The target is N-acetylneuraminate anomerase from Pasteurellaceae.

Target sequence: MLFGNLDRDDYAVGLPSVFARLCGKLKSLDLVNLSLGWQDLEEGIRMNVMELESSPAEGKAAEIHRKMIDIHLLIQGEEMIEYGLISPDLSLYNEYNEADDYQISEVIEDKNQLFLTPNSFAIFMPYEPHKPVNSVNGNKKLKKIVVKVPLEAVI

Starting binder sequence: GRFTPEELAEIRAALAEARERKGDDVKITLDADGDNYIVTIELDPDDVRQLSYAAAAGSFEDHFAEIKAFLDQ

Modelled complex:
């Protein structure tokens, strides 16, 4: 998991080169006015631009991916993301959905929290549990991007 | 939580029907992030409409009715 903010001049210094390049492309966009829906960030790298409403973390499921790396970028609003860093016990998860590359659990082992403000980004590797779109100060509208990066593009 | 496999099948069937009615140039997707489900209709690159909400905020029947009404626009 990597966490930072595009407003810092040095946001890319500690990033692997693929993520530094993709975050640079994101920073160059007019994010507030970016069209909703799936679109290309570059050839082979898709992103989903969404307007969502935050909700309490309690009772929601966390997810893991096996093939894709997630870059979560908050454009407007506030978001808390719960996540885990230890290798997940897959017996806590439902059957892997191969078509959509996910499986879910109500439990995050050794749970942590991220508090995102505008231009904050969080990067989750395959098998890193995450539960996004959680309330910080009550349920509020937010705008965010999720970039799907094939693991092969990094290794 | 998320929709069950049976509930997802009903939603996907409704999306398929809407695609047939609206024609090949309209893009309709179902996505999720956390507990939010997102239905997106792209009529053209400059006309993209989206319905989103947290699944825990109501019953599947209410959400499905809302999705169907949104698809009929």
């Amino acid at each position: 998991m990597l966490f930072g903010n595009l407003d810092r001049d040095d946001y890319a210094v500690g990033l692997p080169s693929v993520f530094a390049r993709l975050c640079g492309k994101l920073k160059s966009l007019d994010l507030v006015n970016l069209s909703l829906g799936w679109q290309d960030l570059e050839e082979g790298i898709r992103m989903n631009v969404m307007e969502l409403e935050s909700s309490p973390a309690e009772g929601k499921a966390a997810e893991i991916h096996r093939k894709m790396i997630d870059i979560h970028l908050l454009i407007q609003g506030e978001e808390m993301i719960e996540y885990g860093l230890i290798s997940p016990d897959l017996s806590l998860y439902n059957e892997y959905n191969e078509a959509d590359d996910y499986q879910i659990s109500e439990v995050i082992e050794d749970k942590n929290q991220l508090f995102l403000t505008p231009n904050s980004f969080a990067i989750f590797m395959p098998y890193e549990p995450h539960k996004p779109v959680n309330s910080v100060n009550g349920n509020k509208k937010l705008k965010k991007i999720v970039v799907k990066v094939p693991l092969e593009a990094v290794i | 939580g998320r929709f069950t496999p049976e509930e997802l099948a009903e939603i996907r069937a409704a999306l398929a029907e809407a695609r047939e009615r609206k024609g090949d140039d309209v893009k309709i997707t179902l996505d999720a992030d956390g507990d939010n489900y997102i239905v997106t209709i792209e009529l053209d690159p400059d006309d993209v409409r989206q319905l989103s909400y947290a699944a825990a905020a109501g019953s599947f029947e209410d959400h499905f009715a809302e999705i169907k009404a949104f698809l009929d626009q």

All structures and binding changes here are computed predictions, not measurements.

Would D35N/S52H/A54S bind better or worse than the starting design, where binder D35 rests against target K60, S52 hydrogen-bonds to the backbone of target E51, and A54 grazes target S55?

Far worse, by prediction, so the starting design remains the incumbent, the best design so far. The variant cannot be placed reliably on the target. Histidine may be too bulky to replace serine beside the target's backbone, but no single substitution can be blamed.

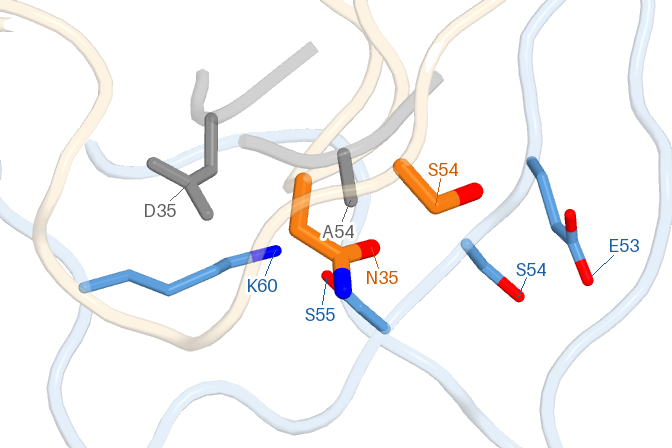
D35N and A54S overlaid on the earlier pose near target E53, S54, S55 and K60, with old side chains gray, new ones orange and target residues blue. In every panel, a dashed line is a polar contact in that particular model; the text follows the consensus of the predictions, so the two can differ.

Binder D31, on the first strand, hydrogen-bonds to target W38 and lies against it. Is D31V predicted to strengthen or weaken binding?

It is predicted to weaken it greatly and is discarded. No dependable bound arrangement emerges. Valine cannot accept a hydrogen bond from tryptophan's ring NH, and hydrophobic contact alone seems a poor replacement.

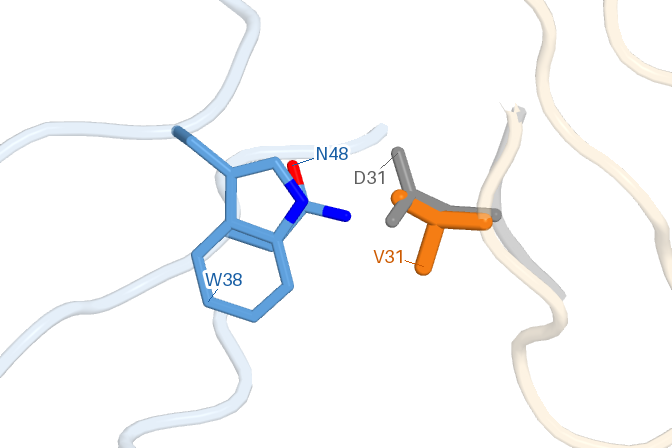
D31V overlaid on the earlier pose, beside target W38 and N48.

Binder loop residue R2 forms a salt bridge with target E63 and leans on target Y102 and I104. Is R2Y an upgrade?

No, it is a large predicted downgrade, so R2 stays. The binder's placement becomes uncertain. Arginine's flexible stem and charged tip probably suit this mixed polar and hydrophobic patch better than a rigid ring.

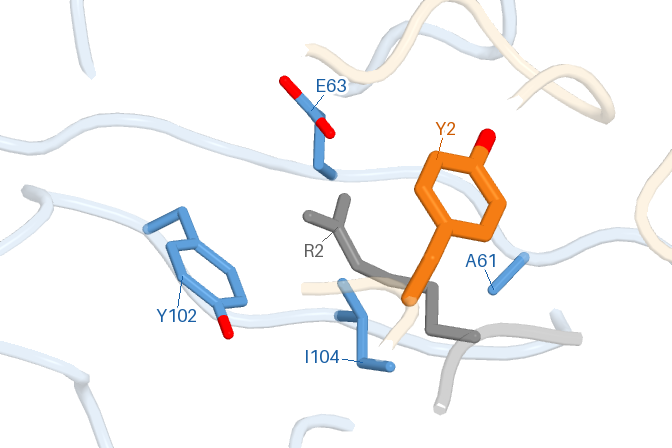
R2Y overlaid on the earlier pose, among target A61, E63, Y102 and I104.

On the binder's first strand, D33 sits against target M50, L52, P132 and V133, pairing with target K144 but lying near the like charge of target E79. Is D33L a gain, a loss or neutral?

A predicted gain, and it becomes the incumbent. L33 nestles against target M50, P132, V133, K144 and V146, while the backbone of binder G34 gains a hydrogen bond to target E63. Filling a largely hydrophobic site and removing a repulsion apparently outweigh the lost salt bridge.

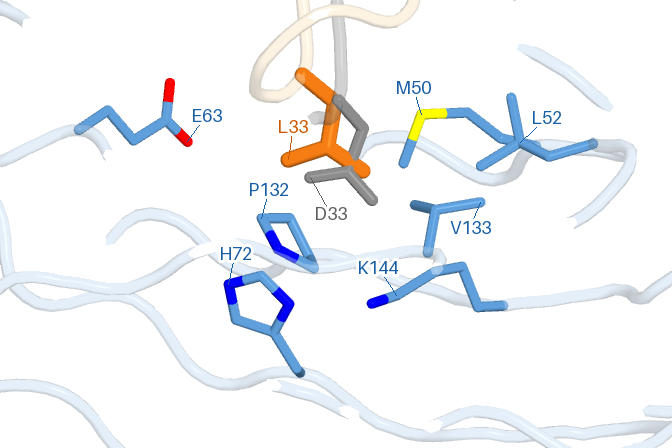
D33L with target M50, L52, E63, H72, P132, V133 and K144.

Does D31A, which removes the binder side chain hydrogen-bonded to target W38, compromise binding?

Yes, predicted binding is compromised, and D31 is retained. A31 only brushes target W38 and N48. Like valine, alanine cannot supply the side-chain hydrogen bond, which supports the inference that this bond matters.

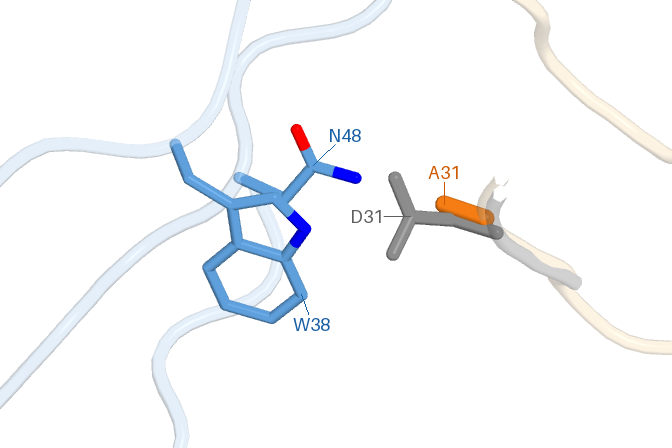
D31A beside target W38 and N48.

Binder loop residue D35 now contacts target K60 and A61 and hydrogen-bonds to the latter's backbone. What would you expect D35S to do to binding, if anything?

Probably nothing: the prediction is about the same, and the incumbent stands. S35 keeps the backbone bond and the contact with target K60, though binder R2 loses its packing against target Y102. A small polar group seems sufficient here, even without a charge.

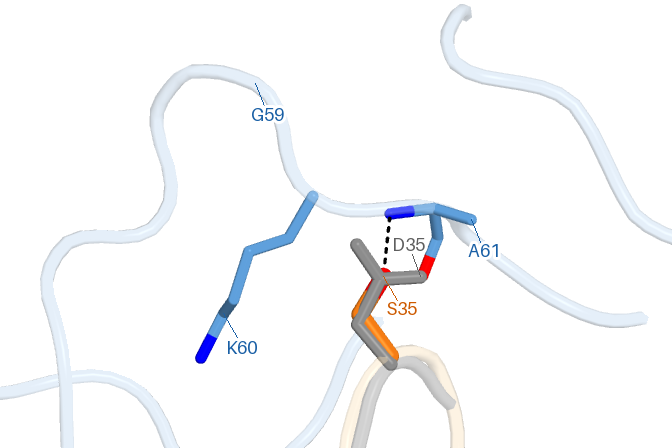
D35S beside target G59, K60 and A61.

Binder A54, on the third strand, only skims target S55. Would A54P bind better or worse than the incumbent?

Neither; predicted binding is about the same, and proline is not adopted. P54 sits more fully against target S55, but binder R2 no longer packs against target Y102, and binder G34 loses its bond to target E63. These changes may cancel out.

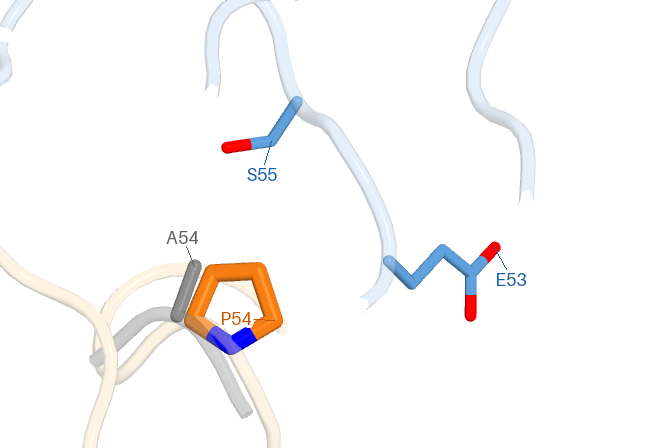
A54P beside target E53 and S55.

Binder D35 holds target K60 and A61, while binder P45 and A54 lightly touch target S35 and S55, respectively. Is D35W/P45H/A54L predicted to strengthen or weaken binding?

It is predicted to weaken it, so none is kept. W35 lies against target G59, K60 and A61, H45 finds no lasting partner, and L54 grazes target E53 through S55. Binder N36 trades target V133 for target L52 and a bond to the backbone of target E53, while binder R2 loses its packing with target Y102. The bulkier side chains may shift the binder, though their effects cannot be separated.

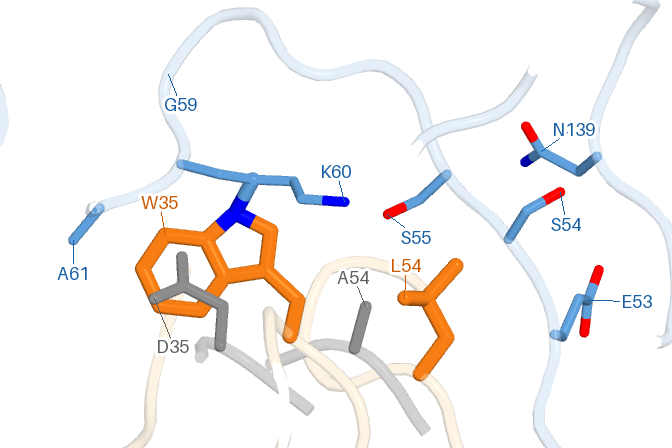
D35W and A54L with target E53 through S55, G59 through A61, and N139.

In the incumbent, R2 hydrogen-bonds to target Y102 and rests on it and target I104, N36 touches target V133, and V48 meets target L36. Is R2E/N36L/V48D an upgrade?

No, it is a steep predicted downgrade and is dropped. There is no trustworthy complex to inspect. Reversing the charge at binder position 2 and setting a carboxylate against a target leucine are both plausible causes, but neither is tested alone.

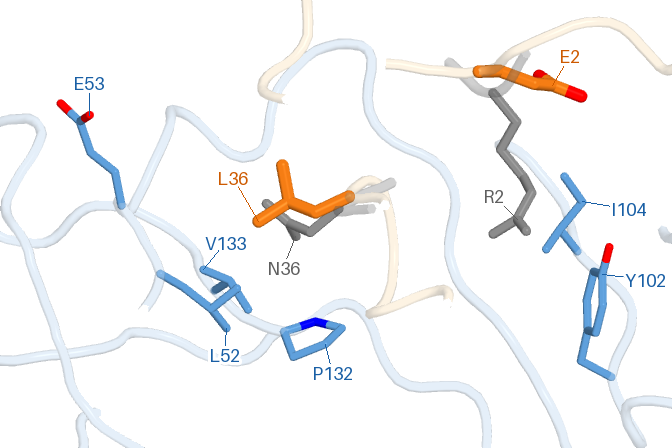
R2E and N36L overlaid on the earlier pose, with target L52, E53, Y102, I104, P132 and V133.

Binder R2 engages target Y102 and I104, L33 fills the site around target M50, and D35 adjoins target K60 and A61. Is R2K/L33R/D35S a gain, a loss or neutral?

A large predicted loss, leaving the incumbent unchanged. The variant finds no convincing position on the target. Since D35S alone is neutral, suspicion falls on the other two: R33 would put charge into a hydrophobic site, and lysine may not reproduce arginine's contacts.

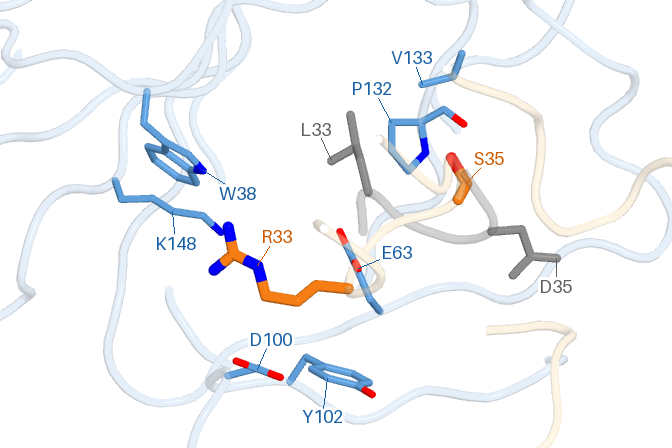
L33R and D35S overlaid on the earlier pose, with target W38, E63, D100, Y102, P132, V133 and K148.

Binder D35 sits by target K60 and A61, and on the second strand N36 touches target V133 while I38 covers target M50 and L52. Does D35S/N36H/I38V compromise binding?

It doesn't; predicted binding strengthens, and all three substitutions carry forward. H36 keeps the contact with target V133, lies against target K60, and hydrogen-bonds to target S55 and K60. S35 retains the bond to the backbone of target A61, V38 contacts only target M50, and binder R2 gains contact with target A61. Histidine's added bonds are a plausible explanation, but the credit belongs to the set.

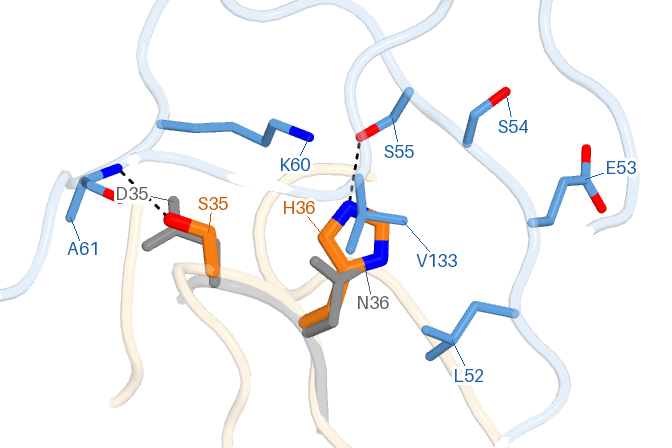
N36H and D35S with target L52 through S55, K60, A61 and V133.

Binder loop residue A57 has no consistent contact with the target. What would you expect A57R to do to binding?

Probably weaken it, according to the prediction, so it is not kept at this step. R57 lies against target P56 but makes no hydrogen bond to the target. That contact may not repay the cost of confining a long, charged side chain.

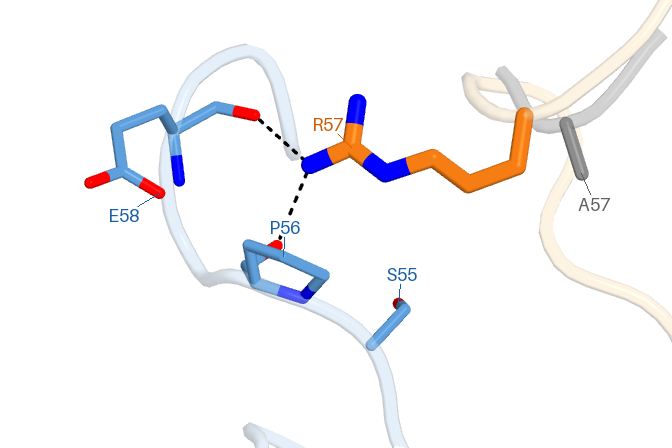
A57R near target S55, P56 and E58.

Would A54N, replacing the binder alanine that just reaches target S55, bind better or worse than the incumbent?

Better, as modelled, and it becomes the new incumbent. N54 hydrogen-bonds to target S55. Binder A56 settles against target K60, and binder R2 gives up target A61 while regaining its salt bridge with target E63. An amide probably suits the polar serine because it offers a bond that alanine and proline side chains cannot.

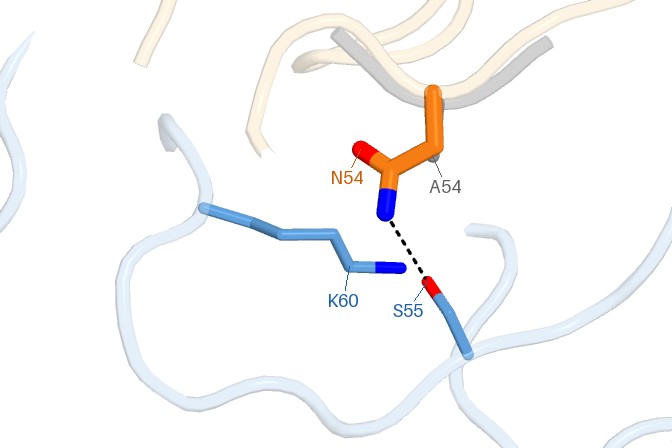
A54N beside target S55 and K60.

With N54 in place, binder A57 still lacks a steady partner on the target. Is A57R an upgrade over this incumbent?

Yes, it is a predicted upgrade and is kept. R57 now hydrogen-bonds to the backbone of target E58, although binder H36 loses its bond to target S55. Only A54N distinguishes this variant from the earlier A57R step, so N54 may position the loop where arginine can find a polar partner.

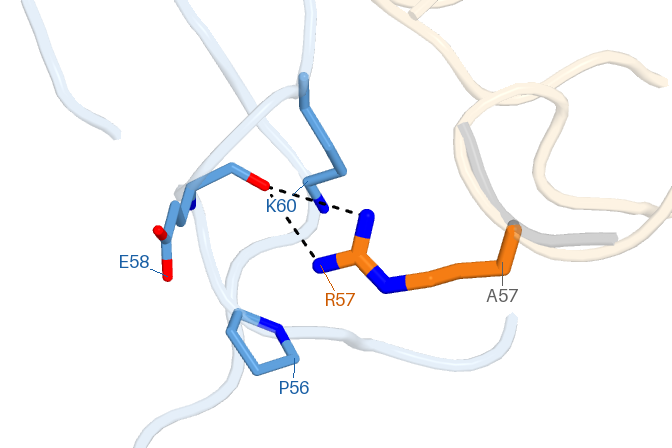
A57R near target P56, E58 and K60.

Binder R2 now rests on target A61, Y102 and I104, D31 bonds to target W38, and S52 bonds to the backbone of target E51 while touching target L52. Is R2Q/D31E/S52V a gain, a loss or neutral?

A large predicted loss, and it is set aside. Q2 loses target Y102, E31 still touches target W38 but bonds to target N48 instead, and V52 keeps target L52 without the backbone bond. Binder A32 picks up target Y102, while binder L33 loses target K144 and V146. Several anchors seem to loosen together, so the blame cannot be divided.

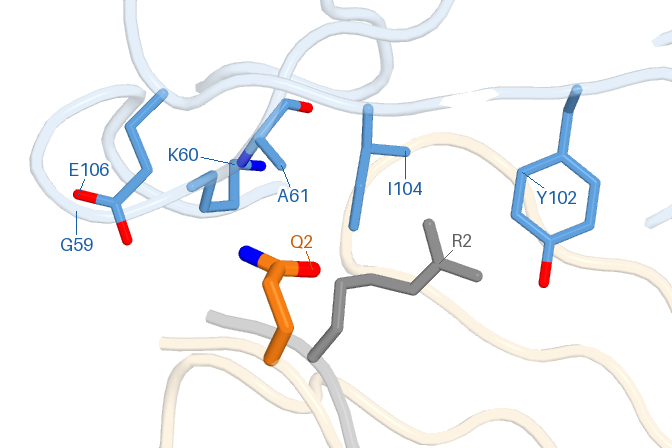
R2Q with target G59, K60, A61, Y102, I104 and E106.

Binder loop residue A55 makes no lasting contact with the target. Does A55V compromise binding?

Yes, computed binding is weaker, and alanine stays. V55 has no steady partner either, so its own contacts do not explain the result. Binder R57 loses its bond to the backbone of target E58, suggesting that the branched side chain alters the loop's shape.

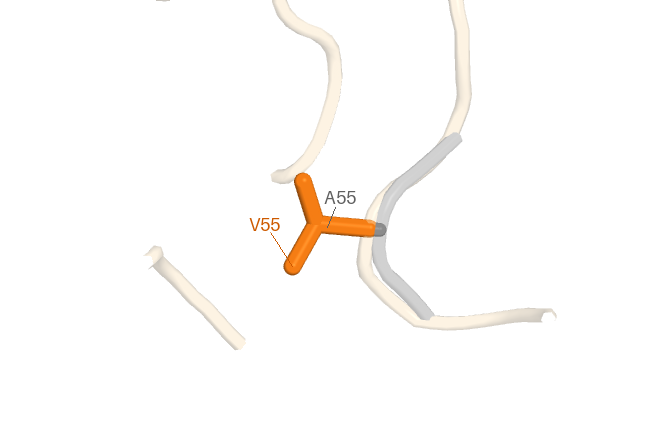
A55V, with no target residue near enough to be drawn.

Which design comes out best overall?

The one carrying D33L/D35S/N36H/I38V/A54N/A57R, which is predicted to bind far better than the start, with a confidently modelled interface.

Final binder sequence: GRFTPEELAEIRAALAEARERKGDDVKITLDALGSHYVVTIELDPDDVRQLSYNAARGSFEDHFAEIKAFLDQ

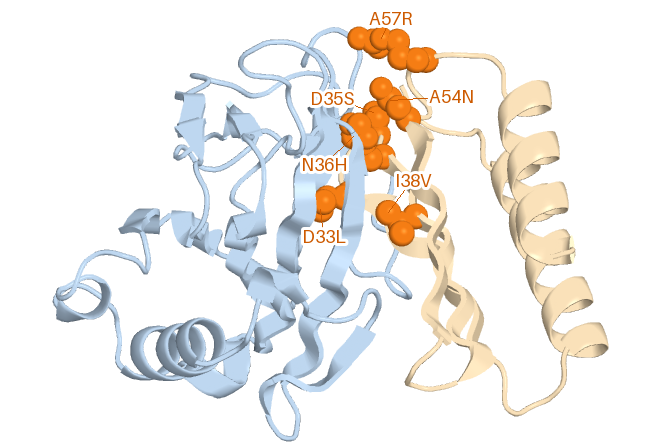
The final complex, with the target pale blue, the binder pale orange and side chains that differ from the start as orange spheres.

What does this target want from a binder?

The predictions favor a hydrophobic center surrounded by well-placed polar groups. At binder position 33 they favor leucine against target M50, P132, V133 and V146, with binder V38 and V48 supplying further nonpolar contact at target M50 and L36. They favor keeping aspartate at 31 for target W38 and arginine at 2 for target Y102 and I104. Binder Q50 and S52 bond to the backbone of a target strand, and binder R12 pairs with target D100, though none of these three is tested alone.

Along the target loop from S55 to A61, the predictions favor hydrogen-bonding side chains on the binder: a small polar residue at 35, histidine at 36 as part of its trio, asparagine at 54, and arginine at 57 once N54 is present. They disfavor charge at 33, nonpolar residues at 31, tyrosine at 2 and valine at 55. Replacing binder S52 or putting a charge at 48 also looks risky, although that evidence comes only from combined substitutions.